# Notebook: computed variants of a two-helix minibinder against 2'-5' RNA ligase

The target is 2'-5' RNA ligase from *Clostridium bornimense*.

Target sequence: MKYNLVALFDNDSNRFIDFNYKHDSKRNKIIHHIPFHIVLETIDDPDIIKLNDLILKILKPYKRFKIHFNTLSTLSSNNKNQYLSVEEKGYINGLVRNLNEDLKLSGFKVRDLDNNENLFVSLSQNSPKNLNSKSNLSQTSIDSFAKIEKIELWKIIGNKKHSVVHTYNLREF

Starting minibinder: NELAERLRAIIRELKAELKRLLAEIREKRAQAGGDPEMEREIDELEEKFFSIFRIYDRVHDALEAVQ

Backbone model:
Amino acid sequence: MKYNLVALFDNDSNRFIDFNYKHDSKRNKIIHHIPFHIVLETIDDPDIIKLNDLILKILKPYKRFKIHFNTLSTLSSNNKNQYLSVEEKGYINGLVRNLNEDLKLSGFKVRDLDNNENLFVSLSQNSPKNLNSKSNLSQTSIDSFAKIEKIELWKIIGNKKHSVVHTYNLREF
Amino acid sequence: NELAERLRAIIRELKAELKRLLAEIREKRAQAGGDPEMEREIDELEEKFFSIFRIYDRVHDALEAVQ
Repeated sequence: MKYNLVALFDNDSNRFIDFNYKHDSKRNKIIHHIPFHIVLETIDDPDIIKLNDLILKILKPYKRFKIHFNTLSTLSSNNKNQYLSVEEKGYINGLVRNLNEDLKLSGFKVRDLDNNENLFVSLSQNSPKNLNSKSNLSQTSIDSFAKIEKIELWKIIGNKKHSVVHTYNLREF
Repeated sequence: NELAERLRAIIRELKAELKRLLAEIREKRAQAGGDPEMEREIDELEEKFFSIFRIYDRVHDALEAVQ
């Protein structure tokens, strides 16, 4: 049973991402069924009660914060598989590291950060499993930003389906 | 159509201000080097950007409703 811990954006940020990366000439009415998100960590077969208690402790010092996107990546084959790479500085870098280290020390099965997986937001419903294939990506430098409003623990149910197990609202101050 | 043209003019003005703000943010981020005062100035510009963007987004919705 696989779970994702994800960061979610406030409404203004979601609208700004939509505005920047929706093509005006193709004003499609396809509603994004999964909100824009950053996967911070993946946990396999956790004790949910123990996991929730630890996540609450780890998140306690974190308030709402901004991130920057520095790269737009496009798969060359269809232009519909686009990703925003997150600039890994400041609070989000510390948060990801603290989550990984503290969960690992407590015996949870988490991903290995040594694999150099970049933080990103998928702009399509068809997220790739990783971004390490360089042969199919076109990259453009960008400079946009967004505000993280909350963290959620998602139970992965199937292809493009999840249930929200817990929501951790970050304080505005 | 006259209303639509007025809304398009407002959108152009707002888009120009949003572009100016993005350019200022980019410039200050390149100079910041971790300076706490410049980081606060950048944060204020980003909040101003979102406040103007909310207006821009609403005017866009109004234009779509009139067309």

Every structure and binding effect described here was inferred by computation; none was observed in an experiment.

## Arg26Gln

Replacing Arg26 with Gln, on the binder's first helix, was predicted to impair binding severely. In the parent, which here was the starting design, Arg26 formed a salt bridge with the target's Asp143, a loop residue. The variant's modelled complex was too uncertain to show what Gln26 touched. Gln is polar but uncharged, so the likely cost was the charge pairing with Asp143. The starting design remained the parent.

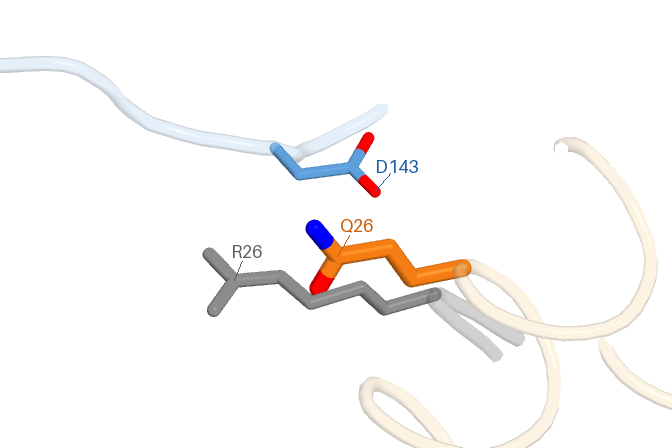
Close-up of Arg26Gln, with the old side chain in gray, the new one in orange and the target's Asp143 in blue. Only one of the repeated predictions is pictured each time, with dashes for its possible hydrogen bonds; the text follows the consensus of the predictions, so the two can differ.

## Ile25Glu + Phe49Gln + Asp61Gln

The variant joining Ile25Glu, Phe49Gln and Asp61Gln was far inferior to the parent by the score. Ile25, on helix 1, had rested against the target's Phe145, and Phe49, on helix 2, against Phe16 and Phe145. Asp61, further along helix 2, had only a marginal contact with the target's Arg15. No reliable arrangement was modelled for the new side chains. Putting a charged and a polar group beside target Phe residues probably hurt, though the three changes cannot be separated. The parent stayed as it was.

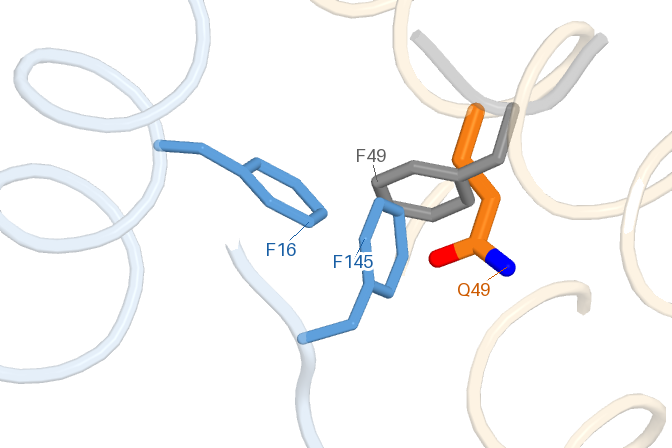
Close-up of Phe49Gln, with the target's Phe16 and Phe145 drawn.

## Ile25Tyr

With Tyr in place of Ile25 on helix 1, the binder was predicted to bind far more weakly. The parent's Ile25 was a mid-sized, wholly nonpolar side chain lying against the target's Phe145. Tyr is aromatic, but it is also much bulkier and carries a hydroxyl group. One plausible reading is that this spot had no room for the extra size, although the variant's pose was too doubtful to confirm it. The change was dropped.

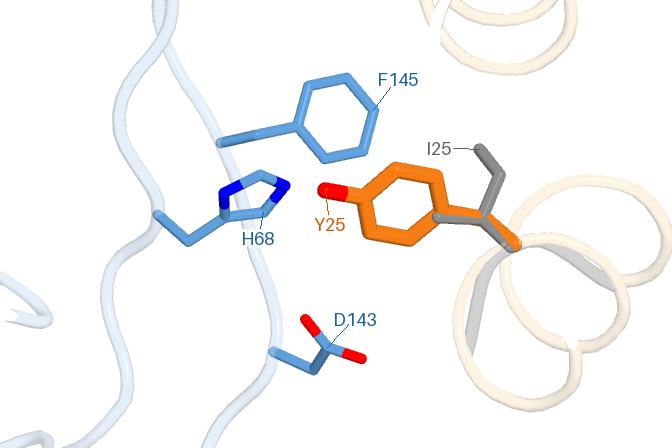
Close-up of Ile25Tyr, the variant laid onto the earlier design's pose, with the target's His68, Asp143 and Phe145 drawn.

## Phe49Tyr + Phe53Tyr + Arg54Lys

Phe49Tyr, Phe53Tyr and Arg54Lys, all on helix 2, were tried together, and the combination was strongly disfavored by the calculation. In the parent, Phe49 touched the target's Phe16 and Phe145, while Phe53 touched Arg15, Phe16 and Phe19. Arg54 both lay against Asp12 and formed a salt bridge with it. Lys keeps the positive charge of Arg, so charge loss cannot be the explanation. The two added hydroxyl groups, facing largely nonpolar surroundings, may have been costly, but this variant does not show which change mattered. The new contacts could not be read with confidence, and the parent was kept.

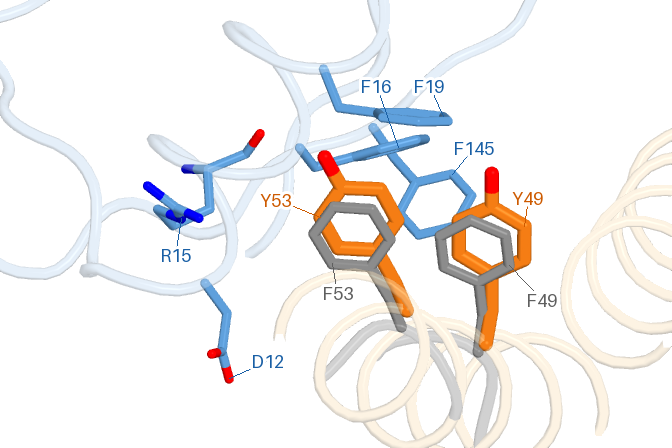
Close-up of Phe53Tyr and Phe49Tyr, the variant laid onto the earlier design's pose, with the target's Asp12, Arg15, Phe16, Phe19 and Phe145 drawn.

## Arg54Asn

Arg54Asn, a single change on helix 2, was predicted to impair binding by a large margin. Arg54 had paired its positive charge with the target's Asp12, a helix residue, and had also lain against it. Asn is shorter and has no charge, so it cannot replace that salt bridge, which probably accounts for at least part of the loss. The model gave no dependable placement for Asn54. The parent was unchanged.

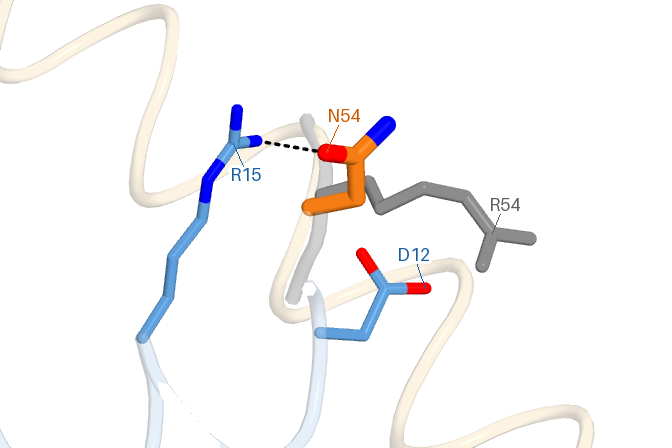
Close-up of Arg54Asn, with the target's Asp12 and Arg15 drawn.

## Arg26Gln + Glu46Ile + Asp57Ser

Combining Arg26Gln with Glu46Ile and Asp57Ser gave a variant far inferior to the parent by the score. Arg26 had its salt bridge to the target's Asp143. On helix 2, Glu46 contacted Lys66 and Phe145, with a salt bridge to Lys66 and a hydrogen bond to His68, while Asp57 formed a salt bridge with Arg15. All three changes removed a charge that had a partner on the target. Arg26Gln had been heavily disfavored alone, so it may have been enough to sink the combination; the other two changes remained untested in isolation. The interface was again modelled too uncertainly to describe, and nothing was carried forward.

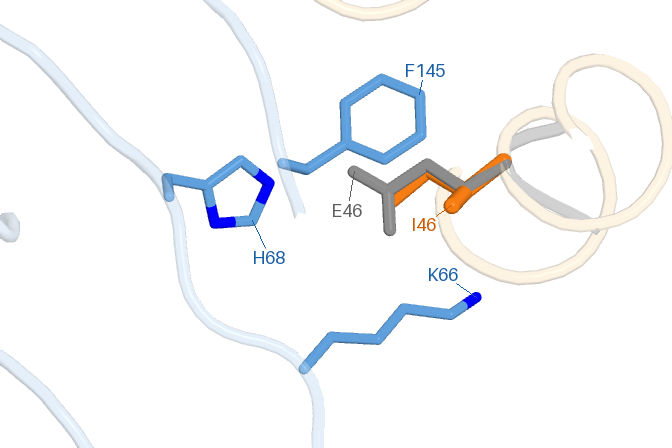
Close-up of Glu46Ile, the variant laid onto the earlier design's pose, with the target's Lys66, His68 and Phe145 drawn.

## Glu64Asn

Changing Glu64 to Asn, near the end of helix 2, was predicted to weaken binding, plainly though not drastically. Glu64 had made only a fleeting approach to the target's Arg27, and Asn64 made no lasting contact at all. Losing a negative charge near a positive residue may have contributed, but so slight a contact explains the result only weakly. The parent kept its Glu.

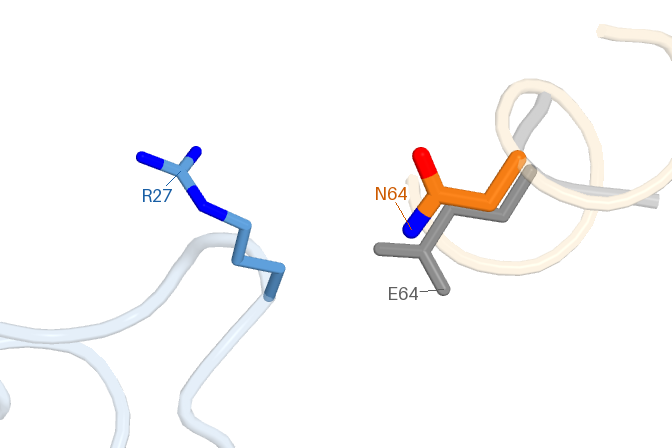
Close-up of Glu64Asn, with the target's Arg27 drawn.

## Arg29Ser

Arg29Ser, on helix 1, was strongly disfavored by the calculation. The parent's Arg29 did several jobs: it lay against the target's His68, hydrogen-bonded to it, and formed a salt bridge with Glu87 in a loop. Ser is small and uncharged, so it could not be expected to cover the same surface or pair with Glu87. That is an inference from the parent's contacts, because the variant itself gave no trustworthy pose. Arg29 was retained.

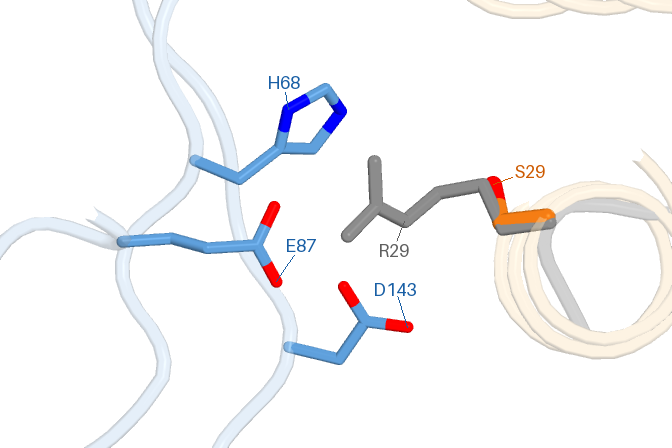
Close-up of Arg29Ser, the variant laid onto the earlier design's pose, with the target's His68, Glu87 and Asp143 drawn.

## Phe53Ile

Exchanging Phe53 for Ile on helix 2 was predicted to make binding far weaker. Phe53 had sat among the target's Arg15, Phe16 and Phe19, all on a helix. Ile is nonpolar too, so greasiness alone was apparently not sufficient; the missing aromatic ring is the likelier cause. Where Ile53 would settle could not be modelled reliably. The parent stood.

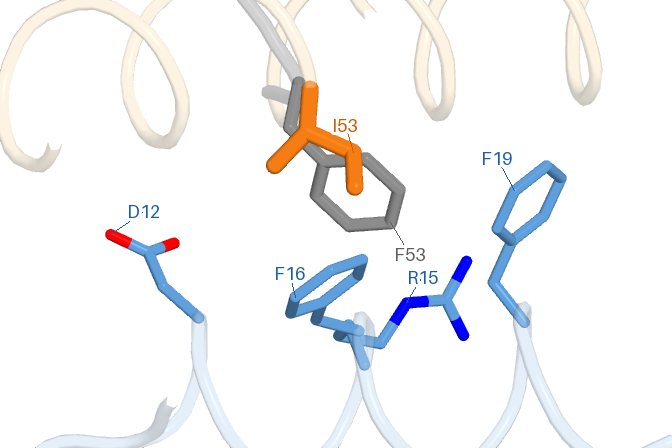
Close-up of Phe53Ile, the variant laid onto the earlier design's pose, with the target's Asp12, Arg15, Phe16 and Phe19 drawn.

## Arg29Met + Glu46Arg + Phe50His

Arg29Met, Glu46Arg and Phe50His together produced a variant that scored far below the parent. Arg29 had served the target's His68 and Glu87, and Glu46 had engaged Lys66, His68 and Phe145. Phe50, on helix 2, had rested against Asp12, Ser13, Phe16 and Phe145. Met cannot form Arg29's salt bridge, and Arg46 would bring a positive charge towards the positive Lys66. Both probably worked against binding, but the separate contributions, including that of His50, are unknown. No clear set of new contacts emerged, and the parent was kept.

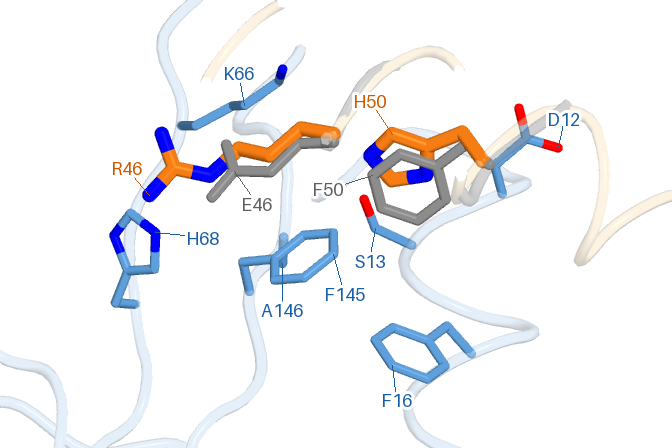
Close-up of Phe50His and Glu46Arg, the variant laid onto the earlier design's pose, with the target's Asp12, Ser13, Phe16, Lys66, His68, Phe145 and Ala146 drawn.

## Phe53Val

Val at position 53 was far inferior to the parent's Phe by the score. The original side chain touched the target's Arg15, Phe16 and Phe19. Val is nonpolar but smaller than Phe and has no ring, so it probably left much of that aromatic neighborhood uncovered. As with Ile at this position, the computed pose was too unsure to show the new contacts. Phe53 stayed in place.

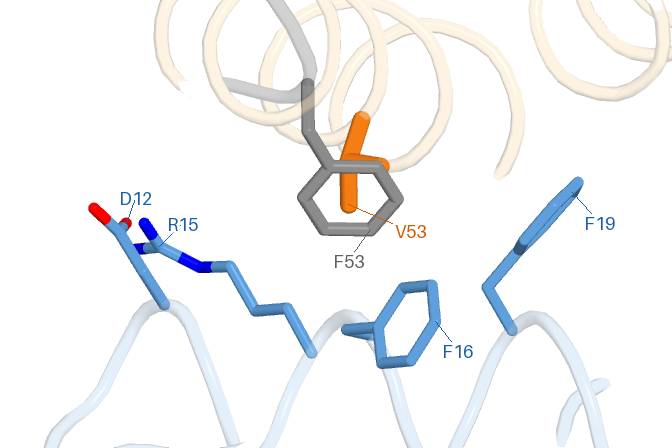
Close-up of Phe53Val, with the target's Asp12, Arg15, Phe16 and Phe19 drawn.

## Glu47Asp

Shortening Glu47 to Asp on helix 2 was predicted to improve binding. Glu47 had formed salt bridges with two target strand residues, Lys66 and Lys147; Asp47 kept only the one to Lys66. The neighboring Glu46 also lost its salt bridge to Lys66. The negative charge was preserved, which suits this Lys-rich patch, but the contacts became fewer and do not explain the gain. Glu47Asp was carried forward, and the design containing it became the new parent.

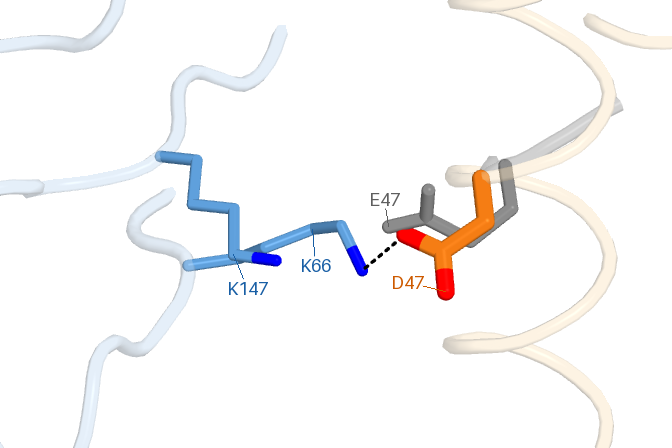
Close-up of Glu47Asp, with the target's Lys66 and Lys147 drawn.

## Phe53Tyr

Phe53Tyr, made on the parent with Asp47, was predicted to impair binding severely. This time the new contacts could be read. Tyr53 still lay against the target's Arg15 and Phe16, and its side chain hydrogen-bonded to the backbone of Arg15, but the parent's contact with Phe19 was gone. Elsewhere, the binder's Arg26 came to rest against Asp143, and Glu46 regained its salt bridge with Lys66. Those gains did not rescue the score; the added polar hydroxyl and the lost Phe19 contact offer a likely, if partial, reason. The parent kept Phe53.

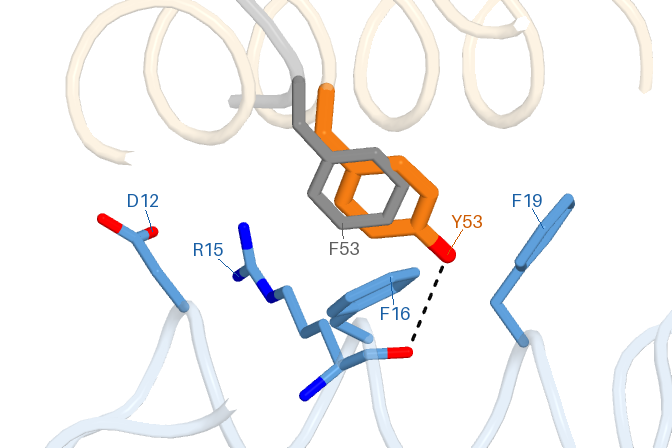
Close-up of Phe53Tyr, with the target's Asp12, Arg15, Phe16 and Phe19 drawn.

## Leu22Val + Asp43Gly + Asp47Glu

Leu22Val, Asp43Gly and Asp47Glu were combined, the last of them restoring the starting residue, and the calculation strongly disfavored the result. Leu22, on helix 1, had lain against the target's Phe145. On helix 2, Asp43 had bound Lys66 through both a backbone hydrogen bond and a salt bridge, and Asp47 had a salt bridge to the same Lys. Gly has no side chain with which to form a salt bridge, a probable cost, but the three effects cannot be disentangled. The modelled interface was too vague to help. The parent was unchanged.

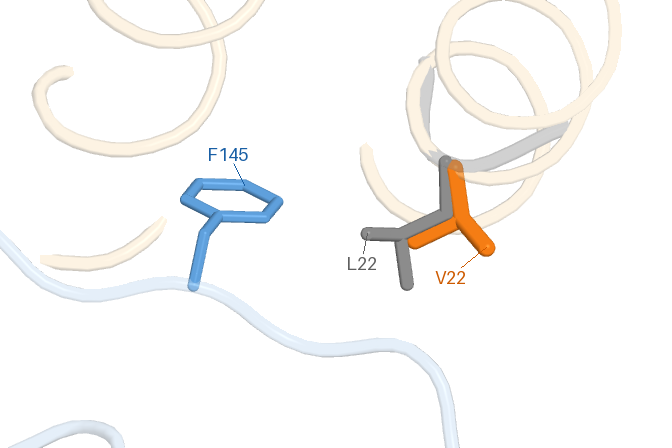
Close-up of Leu22Val, the variant laid onto the earlier design's pose, with the target's Phe145 drawn.

## Glu46Ile + Tyr56Phe + His60Arg

The variant with Glu46Ile, Tyr56Phe and His60Arg, all on helix 2, was superior to the parent by the score. Ile46 kept contact with the target's Lys66 and Phe145 but gave up Glu46's hydrogen bond to His68. Phe56 stayed against Phe19, as Tyr56 had been, and Arg60 now lay against Phe19, which His60 had scarcely met. Asp47 gained a salt bridge with Lys147, and Phe50 gained contact with that residue, while Asp43's backbone hydrogen bond to Lys66 disappeared. More nonpolar surface near Phe145 and Phe19 may have helped, but the gain belongs to the set, not to any one change. All three were carried forward into a new parent.

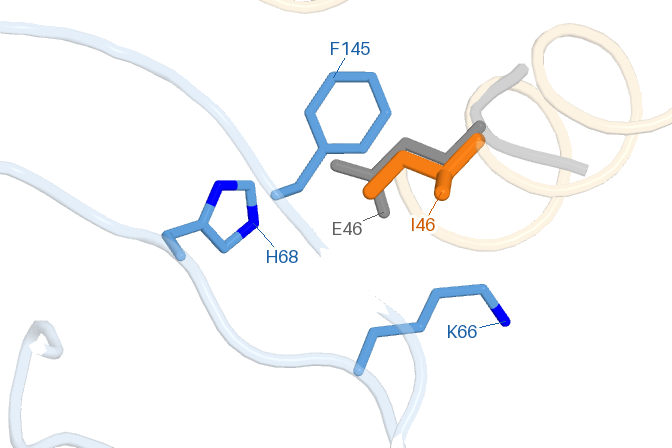
Close-up of Glu46Ile, with the target's Lys66, His68 and Phe145 drawn.

## Gln31Arg

Gln31Arg, towards the end of helix 1, left the predicted binding essentially unchanged. Neither Gln31 in the parent nor Arg31 in the variant held a steady contact with the target. A position so detached from the interface would be expected to have little influence, even when a positive charge is added. The change was not adopted.

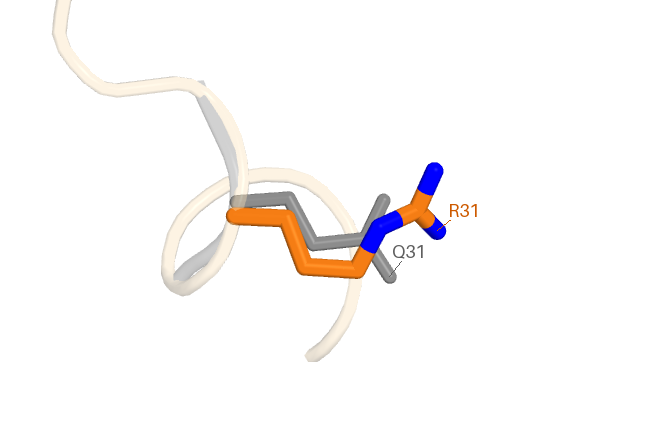
Close-up of Gln31Arg, where no target residue is close enough to be drawn.

## Leu22Met + Arg29Leu + Asp47Glu

Leu22Met, Arg29Leu and Asp47Glu together were predicted to weaken binding greatly. Met22 actually touched more of the target than Leu22 had, reaching Phe16 and Asp143 as well as Phe145. Leu29 still lay against His68 but lost the parent's hydrogen bond to it and the salt bridges to Glu87 and Asp143. Glu47 held Lys147 but no longer Lys66. Loss of the positive charge at position 29 is the likeliest major cost, in keeping with Arg29Ser, though the other changes may have added to it. The parent was retained.

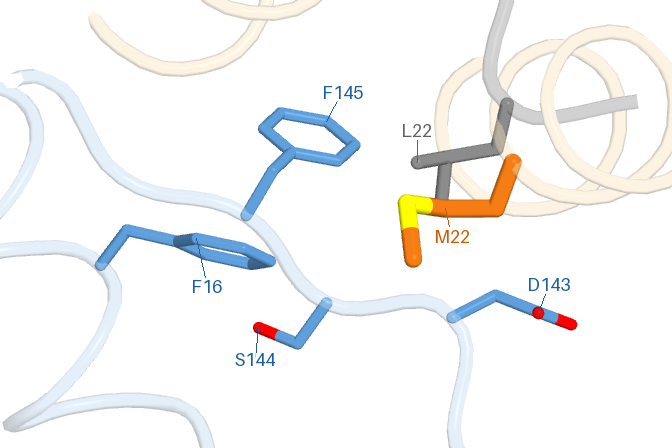
Close-up of Leu22Met, with the target's Phe16, Asp143, Ser144 and Phe145 drawn.

## Asp57Ser + Arg58Asp + Val66Ala

Asp57Ser, Arg58Asp and Val66Ala, made together, were neither favored nor disfavored to any real extent by the calculation. Asp57 had lain against the target's Arg15 and formed a salt bridge with it; Ser57 hardly reached it. Asp58, however, formed a new salt bridge with Arg15, where the parent's Arg58 had no steady contact. Position 66 was away from the target before and after. The acid next door probably made up for the one removed. The parent was kept.

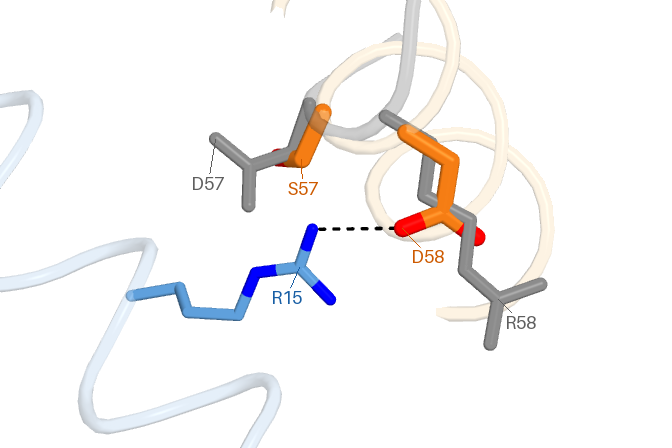
Close-up of Asp57Ser and Arg58Asp, with the target's Arg15 drawn.

## The best design

The best design overall was therefore the parent carrying Glu46Ile, Glu47Asp, Tyr56Phe and His60Arg. It was predicted to bind far more tightly than the starting design, with a confidently modelled interface.

Best design: NELAERLRAIIRELKAELKRLLAEIREKRAQAGGDPEMEREIDELIDKFFSIFRIFDRVRDALEAVQ

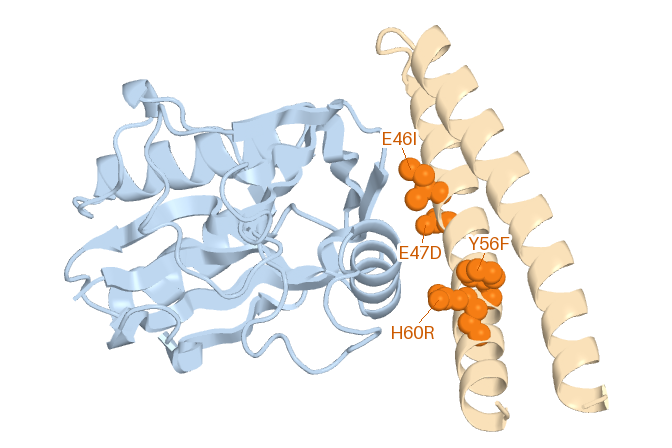
The whole final complex, with the target in pale blue, the binder in pale orange and the side chains that differ from the start as orange spheres.

## What this target wants from a binder

The predictions favored a nonpolar core flanked by matched charges. At the core, the binder's Phe53 met the target's Arg15, Phe16 and Phe19, and this was the best-tested position: Ile, Val and Tyr each failed alone, so it appears to need a ring without a hydroxyl. Phe49 and Phe50 extended the core towards Phe16 and Phe145. Their replacements failed only in combinations, so keeping Phe there is prudent rather than proven. Ile25 suited a mid-sized nonpolar side chain, and Tyr was heavily disfavored. Leu22 also faced Phe145, but its Val and Met versions were never isolated.

Around the core, positive side chains on the binder answered acidic target residues. Arg29 served His68, Glu87 and Asp143, and Arg54 served Asp12; uncharged replacements, Ser and Asn respectively, were costly on their own. Arg26 mattered in the starting design, where Gln was costly, although it was not among the main contacts of the final one.

Negative side chains suited the target's Lys66, Lys147 and Arg15. Asp was favored over Glu at position 47 in the starting design, for reasons the contacts leave open. Near Arg15, an acid at 57 or 58 seemed to serve about equally well, with Asp61 also forming a salt bridge in the final design. Ile46, Phe56 and Arg60 were favored as a group, not individually.

The changes to avoid are those that strip charge from Arg29 or Arg54, or that shrink or add polarity to Phe53. Changes away from the contact surface, as at position 31, promise little.